Nanobody mutants against a DUF2750 domain-containing protein from Thalassospira

Target, DUF2750 domain-containing protein (possibly one domain of it): MSDVASEHPNDNRYREFLQEVGKWEGLWGLFHHGWLLHTHEGQTFCPLFATRDAAQRWGASIRTNHVAGAITLVDVIEHLIPDWQSQNIMAGICPTPALGPVLIRPDKLSAYLLGALKAAMTVQFGRKS
Starting nanobody, the first current lead: QVQLVESGGGSVQAGGSLRLSCAASGNTDSINAIGWFRQGPGKEREGVASIYRRIDLPYYTDSVKGRFTISQDNAKNTIYLQMNSLKPEDTAMYFCAGRPKRLGLFTGKRGFLYWGRGTQVTVSS

Predicted structure:
């Protein structure tokens, strides 16, 4: 079912996440010899965060040995998203100790991240003209 | 550590075409995007086109969309700018520039760090 993991796309956490990661062309995950995967109610997702502090707070709440690690949007698109698609892994946007993640399909996340990269370049070209 | 050398500039009449090349050498794996900038007489330098190398994602400023095409040949570490339907206002020194990979997202700084010497494009009416 194509809507298995579709949540509220207009969730403020997701919108704020895209804005923040586009500014720096990077995001945070939890890393220890690989990026953390978390399974809840049969759905496996990779948690992603806009800030180091958010990653560390959620990591502490689940007592993981993984530490906050930064990764570029290009690396996410090129290396992580294809693996997630092939393994039925969702992206889990910004879980907190109190709230579960916004679950997004990898192909949807890829499209939004490509848009963020284009927007970042527009700003960079326009700021100097 | 990264050298960028432009070629392919010259003089052409309006409506003509030119292809610019940018040969990259040195630690080219350290660059995530390469782009073309230009500076015309009495004007500030402006961005023209760029490409995120690993995902082959191009970007164009509005004034060149549909006329210019950026592309890459990874085997030769070369980026091309095909310029068609040239206009006198395209007359400028064209610079190839490289933007480093950013593992240091916390610095907040982004920009094209490596620059070639430029190649002149002159379009006469």
């Amino acid at each position: 079912m194509s809507d298995v993991a579709s949540e509220h796309p207009n969730d403020n956490r997701y919108r704020e996440f895209l804005q923040e990661v586009g500014k720096w062309e990077g995001l945070w995950g939890l890393f220890h010899h690989g990026w953390l995967l978390h399974t809840h109610e049969g759905q496996t997702f990779c948690p992603l965060f806009a800030t180091r502090d958010a990653a560390q707070r959620w990591g502490a709440s689940i007592r993981t040995n993984h530490v906050a690690g930064a990764i570029t949007l290009v690396d996410v698109i090129e290396h992580l998203i294809p693996d997630w698609q092939s393994q039925n892994i969702m992206a889990g946007i910004c879980p907190t100790p109190a709230l579960g993640p916004v679950l997004i399909r990898p192909d949807k996340l890829s499209a939004y991240l490509l848009g963020a990269l284009k927007a970042a370049m527009t700003v960079q070209f326009g700021r100097k003209s | 550590q990264v050298q960028l050398v432009e070629s392919g500039g010259g003089s052409v009449q309006a409506g003509g075409s030119l292809r610019l090349s940018c040969a990259a050498s040195g630690n080219t794996d350290s660059i995530n995007a390469i782009g073309w900038f230009r500076q015309g007489p009495g004007k500030e330098r402006e961005g023209v086109a760029s490409i995120y190398r690993r995902i082959d994602l191009p970007y164009y400023t509005d004034s060149v969309k549909g006329r210019f095409t950026i592309s890459q040949d990874n085997a030769k570490n070369t980026i091309y700018l095909q310029m068609n339907s040239l206009k006198p206002e395209d007359t400028a020194m064209y610079f190839c520039a490289g933007r480093p990979k950013r593992l240091g997202l916390f610095t907040g700084k982004r920009g094209f760090l490596y620059w070639g010497r430029g190649t002149q494009v002159t379009v006469s009416s």

Every structure and every outcome described here was computed, not measured in a laboratory, so whether any of these nanobodies really binds is unknown. Residues are numbered sequentially along each chain, which for the nanobody differs from the usual antibody schemes.

The site on the target was built mainly from helical residues. Val74, Asp75, Ile77, Glu78 and His79 offered a mix of greasy and acidic side chains. Leu114, Leu117, Lys118, Met121, Thr122, Gln124 and Phe125 formed a longer, largely greasy stretch with a positive charge at Lys118. Lys23, Trp24 and the acidic Glu25 lay at another part of the site, as did the strand residues Ala70, Ile71 and Thr72.

In the starting model, the nanobody's second CDR loop (CDR2) did much of the work. Its Tyr52 hydrogen-bonded to Glu25 and rested against Leu117 and Met121. Its Arg54 formed salt bridges with Asp75 and Glu78 and a hydrogen bond to His79. Ile55 sat against Val74 and Ile77, Leu57 against Leu114 and Lys118, and Tyr59 against Met121, Thr122 and Phe125. From the third CDR loop (CDR3), Arg99 paired with Glu25, Arg110 hydrogen-bonded to the backbone of Lys23, and Phe112 met Met121 and Phe125. Framework residue Phe37 also touched Phe125.

The first mutant carried Tyr52His, in CDR2. It was disfavored by the calculation, and the starting design remained the current lead. Tyr52 had combined its hydrogen bond to Glu25 with contacts to Leu117 and Met121. The model gave no reliable placement for His52, so its contacts cannot be compared. Histidine's smaller, more polar ring may simply have been a poorer match for the greasy part of this spot.

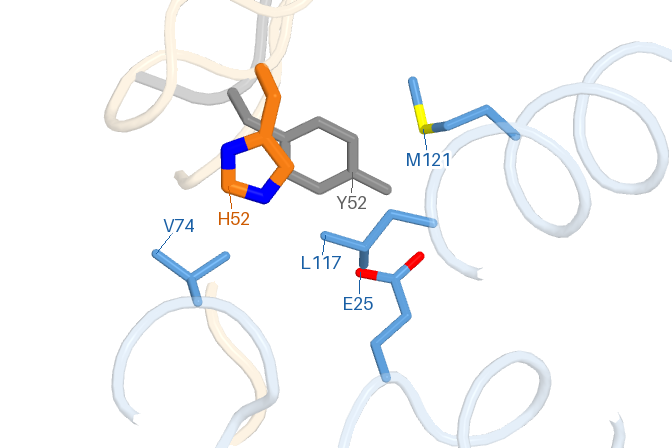
Tyr52His, with the old side chain in gray, the new one in orange and target residues Glu25, Val74, Leu117 and Met121 in blue. Throughout, dashed lines are the polar contacts of just the one model drawn; the text goes by what most predictions agree on, which may be fewer bonds.

Next came Lys109Pro, in CDR3. The predicted effect was positive, and this mutant became the current lead. Lys109 had held no steady contact with the target, and Pro109 made only a marginal one with Gln124. Contacts therefore do not explain the gain; proline's rigidity may have helped by limiting the loop's freedom.

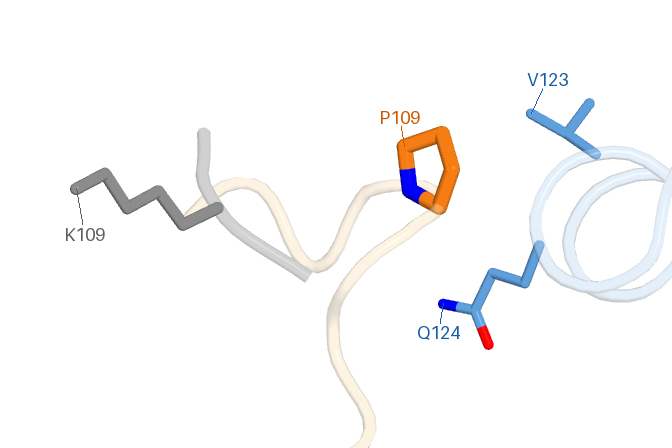
Lys109Pro, with the old binder laid onto the new pose, near target residues Val123 and Gln124.

The following mutant paired two CDR2 replacements, Arg54Asn and Leu57His. Predicted binding was weaker, and the current lead stayed in place. Arg54 had reached Asp75, Glu78 and His79, while Leu57 had lain against Leu114, Leu117 and Lys118. Neither new side chain was placed with confidence. Asparagine has no charge to offer the two acids, which may account for part of the loss, but the pair cannot be separated.

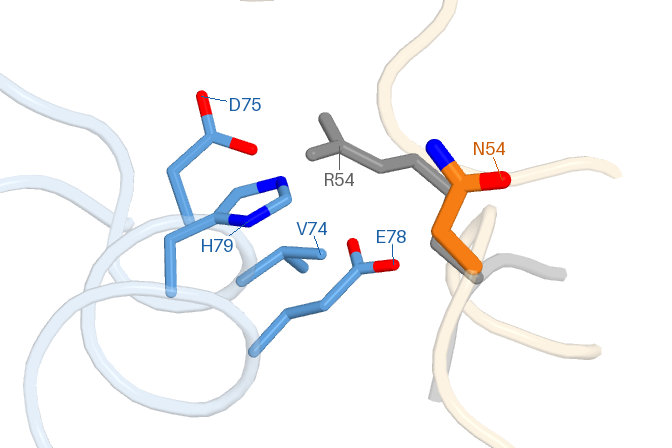
Arg54Asn, shown with target residues Val74, Asp75, Glu78 and His79.

Another mutant combined Leu57Phe in CDR2 with Thr107Gln in CDR3. The calculation favored it, and it became the current lead. Phe57 kept the contacts with Leu114 and Lys118, though not the one with Leu117. Thr107 had only grazed Trp24 and Glu25, and Gln107 had no steady contact. Elsewhere, Tyr59 gained contact with Lys118, Lys65 came near that same positive charge, and Arg99 lost its contact with Gln124. The larger aromatic side chain may suit the surface around Leu114, but the trial does not show which replacement helped.

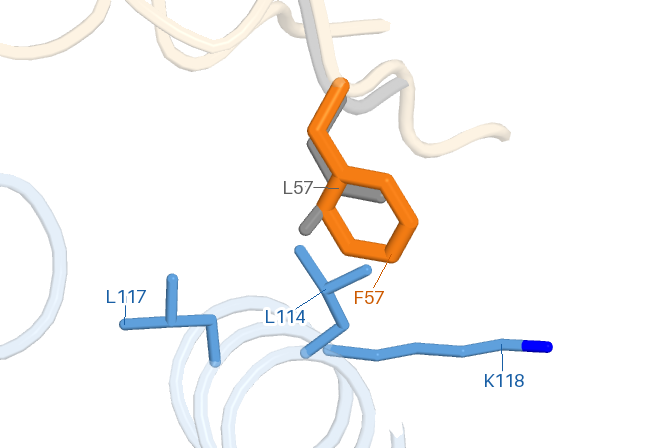
Leu57Phe, shown with target residues Leu114, Leu117 and Lys118.

Ile55Asn in CDR2 was then tried together with Pro109Leu in CDR3. Predicted binding was far weaker, so the current lead was kept. Ile55 had been buried against Val74, Ile77 and Glu78, and Pro109 had touched Trp24 and Glu25. Neither replacement had a trustworthy placement. Putting a polar asparagine beside Val74 and Ile77 is a likely contributor, although Pro109Leu may have added to the damage.

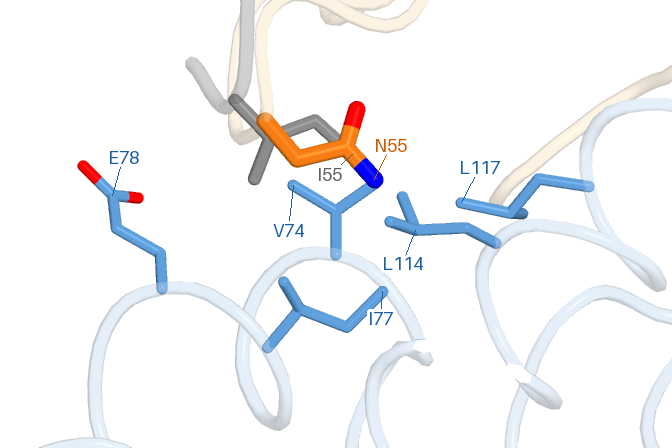
Ile55Asn, with the mutant laid onto the earlier design's pose, near target residues Val74, Ile77, Glu78, Leu114 and Leu117.

Tyr52Phe, a single replacement in CDR2, tested the same position as the first mutant. Its predicted effect was negative, and the current lead did not change. Tyr52 had hydrogen-bonded to Glu25 and to the backbone of Leu117. Phe52 still rested against Leu117 and Met121 but had neither hydrogen bond. Since the two side chains differ only by a hydroxyl group, the loss of that polar group is the likeliest reason.

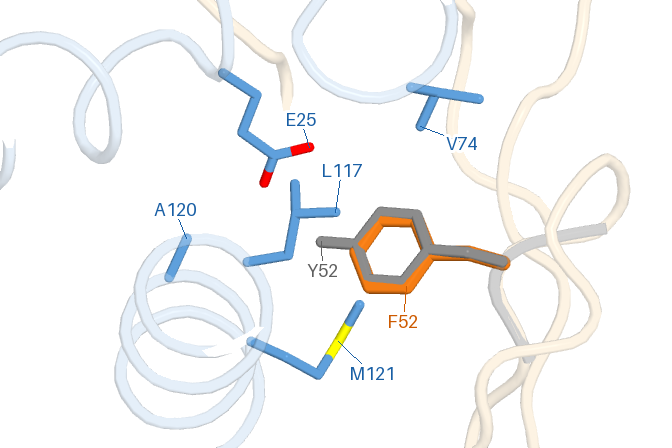
Tyr52Phe, shown with target residues Glu25, Val74, Leu117, Ala120 and Met121.

Gly111Pro, in CDR3, was also made alone. It was favored by the calculation and became the current lead. Both the glycine and the proline made only slight contact with Gln124, so the contacts offer no explanation. A stiffer loop is again a possible reason, and no more than that.

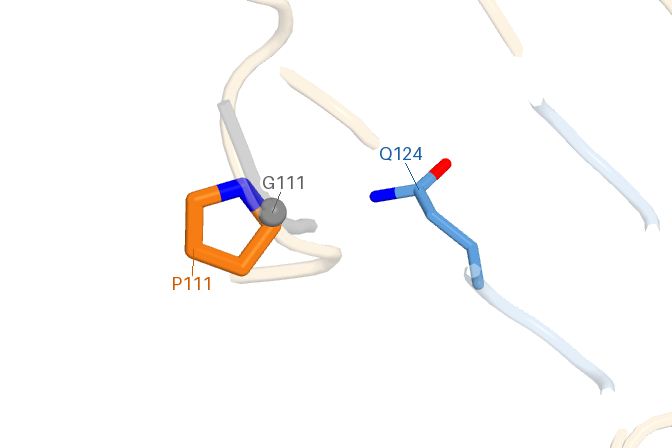
Gly111Pro, shown with target residue Gln124.

Ser50Leu in CDR2 and Phe106Ile in CDR3 were made together. The calculation strongly disfavored this mutant, and the current lead stood. Leu50 touched the same residues as Ser50, Met121 and Phe125, and Ile106 grazed Trp24 much as Phe106 had. The changes lay elsewhere: Phe112 lost Met121 and Phe125, and Pro109 lost Trp24, while Gln107 gained contact with Trp24. The bulkier Leu50 may have displaced Phe112 from their shared neighbors, but Phe106Ile was not tested separately.

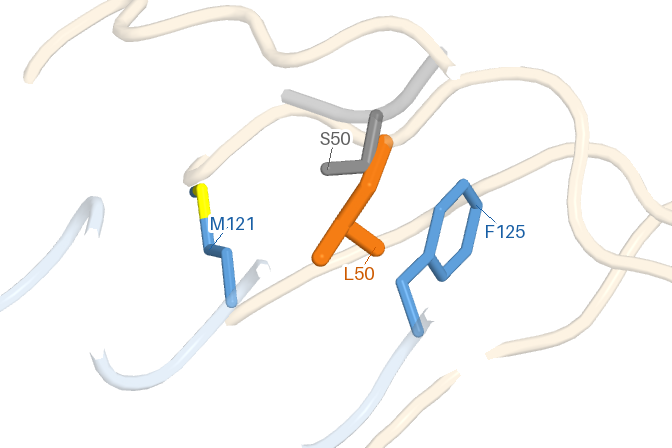
Ser50Leu, shown with target residues Met121 and Phe125.

Tyr52Phe returned in the next mutant, this time with Phe112Trp in CDR3. Predicted binding was far weaker, leaving the current lead unchanged. Phe52 again lacked the hydrogen bonds to Glu25 and the backbone of Leu117, though it touched Val74, Leu117 and Met121. Trp112 kept Met121 but lost Gln124 and Phe125. Pro109 lost Trp24 and Glu25, and Arg102 lost its hydrogen bond to the backbone of Trp24. New contacts from Leu103 to Trp24 and Thr72, and a salt bridge between Arg110 and Glu25, did not make up for this. Tyr52Phe had already been unfavorable alone, so the missing hydroxyl probably contributed; the share due to Phe112Trp is unknown.

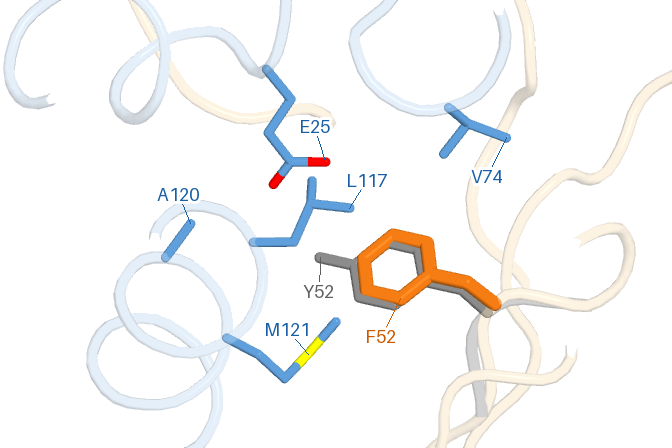
Tyr52Phe, as part of the double mutant, shown with target residues Glu25, Val74, Leu117, Ala120 and Met121.

Asn32Glu, in the first CDR loop (CDR1), was combined with Arg102Ile in CDR3. The predicted effect was positive, and this mutant became the current lead. Asn32 had made no steady contact; Glu32 lay against Val74 but also near the like charge of Glu25. Arg102 had hydrogen-bonded to the backbone of Trp24 and Glu25, whereas Ile102 had no steady contact. Around them, Tyr52 gained Val74, Thr61 gained Phe125 and Lys101 gained Thr72, while Arg54 lost Val74 and Pro109 lost Trp24 and Glu25. This mixed picture does not clearly explain the improvement, and neither replacement can be credited alone.

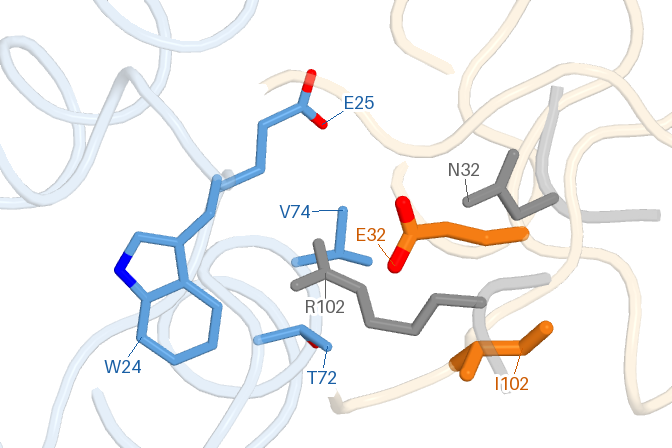
Arg102Ile and Asn32Glu, shown with target residues Trp24, Glu25, Thr72 and Val74.

Ala33Val, in CDR1, was a single replacement. The calculation found no clear difference, so the current lead was retained. Ala33 had no steady contact, while Val33 reached Met121 and Arg54 regained Val74. Against that, Arg110 lost its salt bridge with Glu25. The added greasy contact and the lost charge pairing may have roughly cancelled.

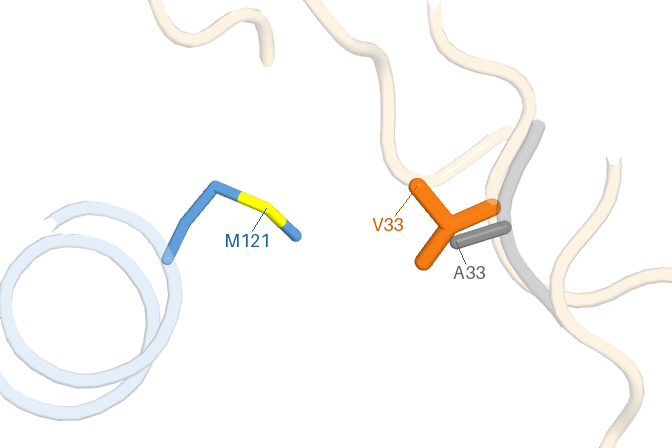
Ala33Val, shown with target residue Met121.

Arg54Ile changed the CDR2 arginine alone. Predicted binding was weaker, and the current lead held. In that lead, Arg54 paired with Glu78 and hydrogen-bonded to His79. Ile54 touched Val74 and Glu78 but could form neither polar interaction. The loss of positive charge beside an acidic patch is the probable reason.

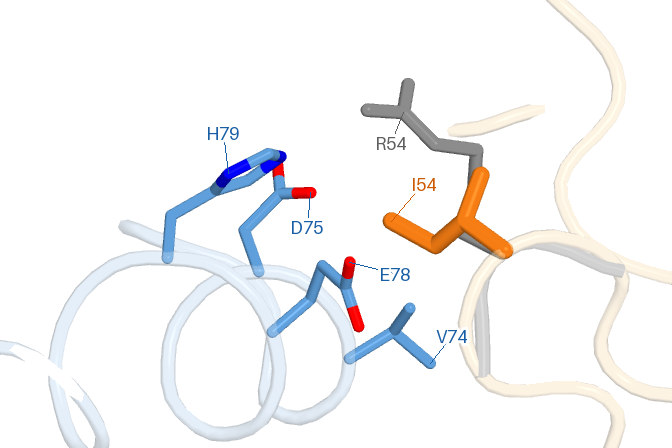
Arg54Ile, shown with target residues Val74, Asp75, Glu78 and His79.

Ile55Val in CDR2 was paired with Lys101Asn in CDR3. This mutant was strongly disfavored by the calculation, and the current lead was kept. Val55 retained Ile77 but lost Val74 and Glu78. Lys101 had formed a salt bridge with Asp75 and rested on Thr72; Asn101 only grazed both. Arg54 gained Val74, and Glu32 lost it. A smaller greasy side chain and a missing charge could each have hurt, and the trial does not divide the blame.

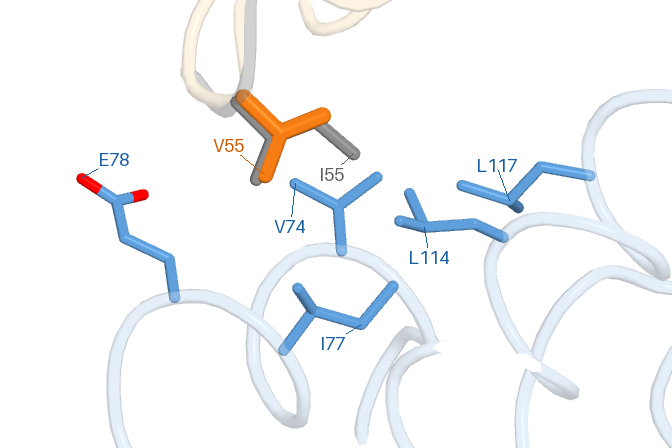
Ile55Val, shown with target residues Val74, Ile77, Glu78, Leu114 and Leu117.

Arg54Lys brought another single replacement to position 54. Its predicted effect was close to neutral, and the current lead was not replaced. Lys54 lost the hydrogen bond to His79 and exchanged the salt bridge with Glu78 for one with Asp75, while touching Val74 and Glu78. Keeping the positive charge may be what preserved predicted binding.

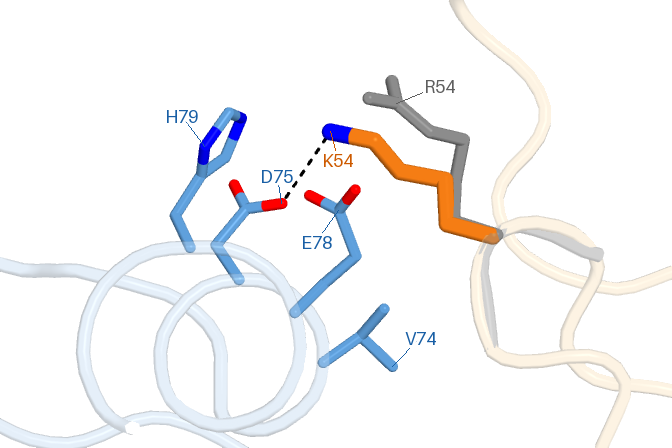
Arg54Lys, shown with target residues Val74, Asp75, Glu78 and His79.

Ile55Thr altered only the CDR2 isoleucine. Predicted binding was far weaker, and the current lead remained. Ile55 had met Val74, Ile77 and Glu78; Thr55 had no dependable placement. Threonine is smaller and more polar, probably a poor exchange in this greasy contact.

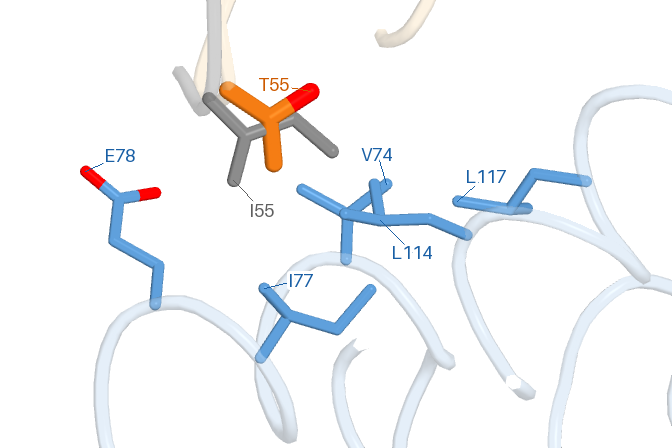
Ile55Thr, shown with target residues Val74, Ile77, Glu78, Leu114 and Leu117.

Gly108Pro and Arg110Lys, both in CDR3, were made together. The calculation saw no clear change, so the current lead was kept. Pro108 turned Gly108's marginal touch on Lys23 and Trp24 into fuller contact. Lys110 lost the side-chain hydrogen bond to the backbone of Trp24 and the salt bridge with Glu25, though its own backbone still hydrogen-bonded to Gln124. Tyr52 lost contact with Glu25, Arg54 its hydrogen bond to His79, and Phe112 its contact with Met121. The new proline contacts may have offset these losses, but the pair leaves that open.

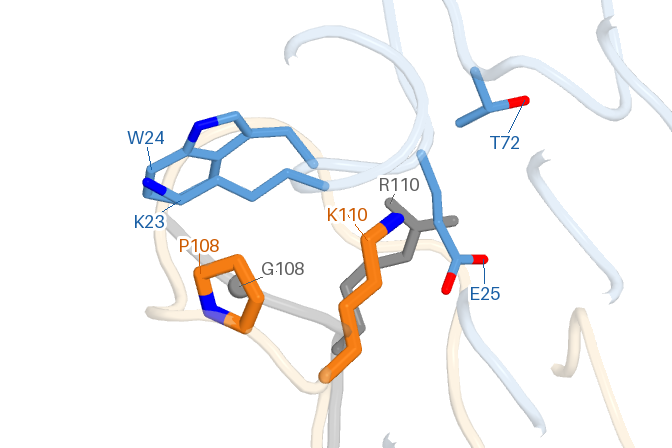
Arg110Lys and Gly108Pro, shown with target residues Lys23, Trp24, Glu25 and Thr72.

The overall best was therefore the mutant that introduced Asn32Glu and Arg102Ile, which also carried Leu57Phe, Thr107Gln, Lys109Pro and Gly111Pro. Its predicted binding was far stronger than that of the starting nanobody.

Final nanobody: QVQLVESGGGSVQAGGSLRLSCAASGNTDSIEAIGWFRQGPGKEREGVASIYRRIDFPYYTDSVKGRFTISQDNAKNTIYLQMNSLKPEDTAMYFCAGRPKILGLFQGPRPFLYWGRGTQVTVSS

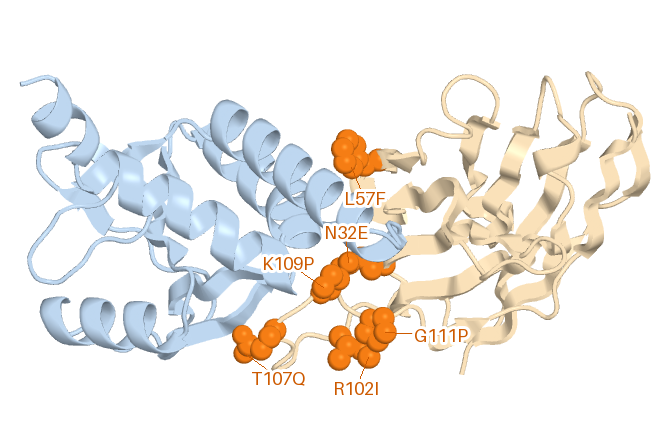
The whole final complex, with the target in pale blue, the binder in pale orange and the side chains that differ from the start as orange spheres.

For this target, the predictions favor a nanobody whose CDR2 joins greasy and polar contacts. Position 52 calls for tyrosine: its ring meets Leu117 and Met121 while its hydroxyl supports hydrogen bonding, and both phenylalanine and histidine were unfavorable alone. Position 54 needs a positive charge facing Asp75 and Glu78; arginine and lysine looked equivalent, while isoleucine was worse. Position 55 wants isoleucine against Val74 and Ile77. Threonine alone was very costly, and asparagine and valine also appeared in much weaker mutants, though each with a second replacement.

Other lessons are less certain. Phenylalanine at 57 was favored alongside Thr107Gln, and Glu32 alongside Ile102, so those pairs are best kept together until separated. Proline at 109 and at 111 was favored each time on its own, despite little direct contact. Phe112 and a small side chain at 50 are prudent choices near Met121 and Phe125, and Lys101 is worth keeping opposite Asp75, although their replacements were tested only in combinations. Above all, the predictions advise against removing the hydroxyl at 52, the positive charge at 54 or the greasy bulk at 55.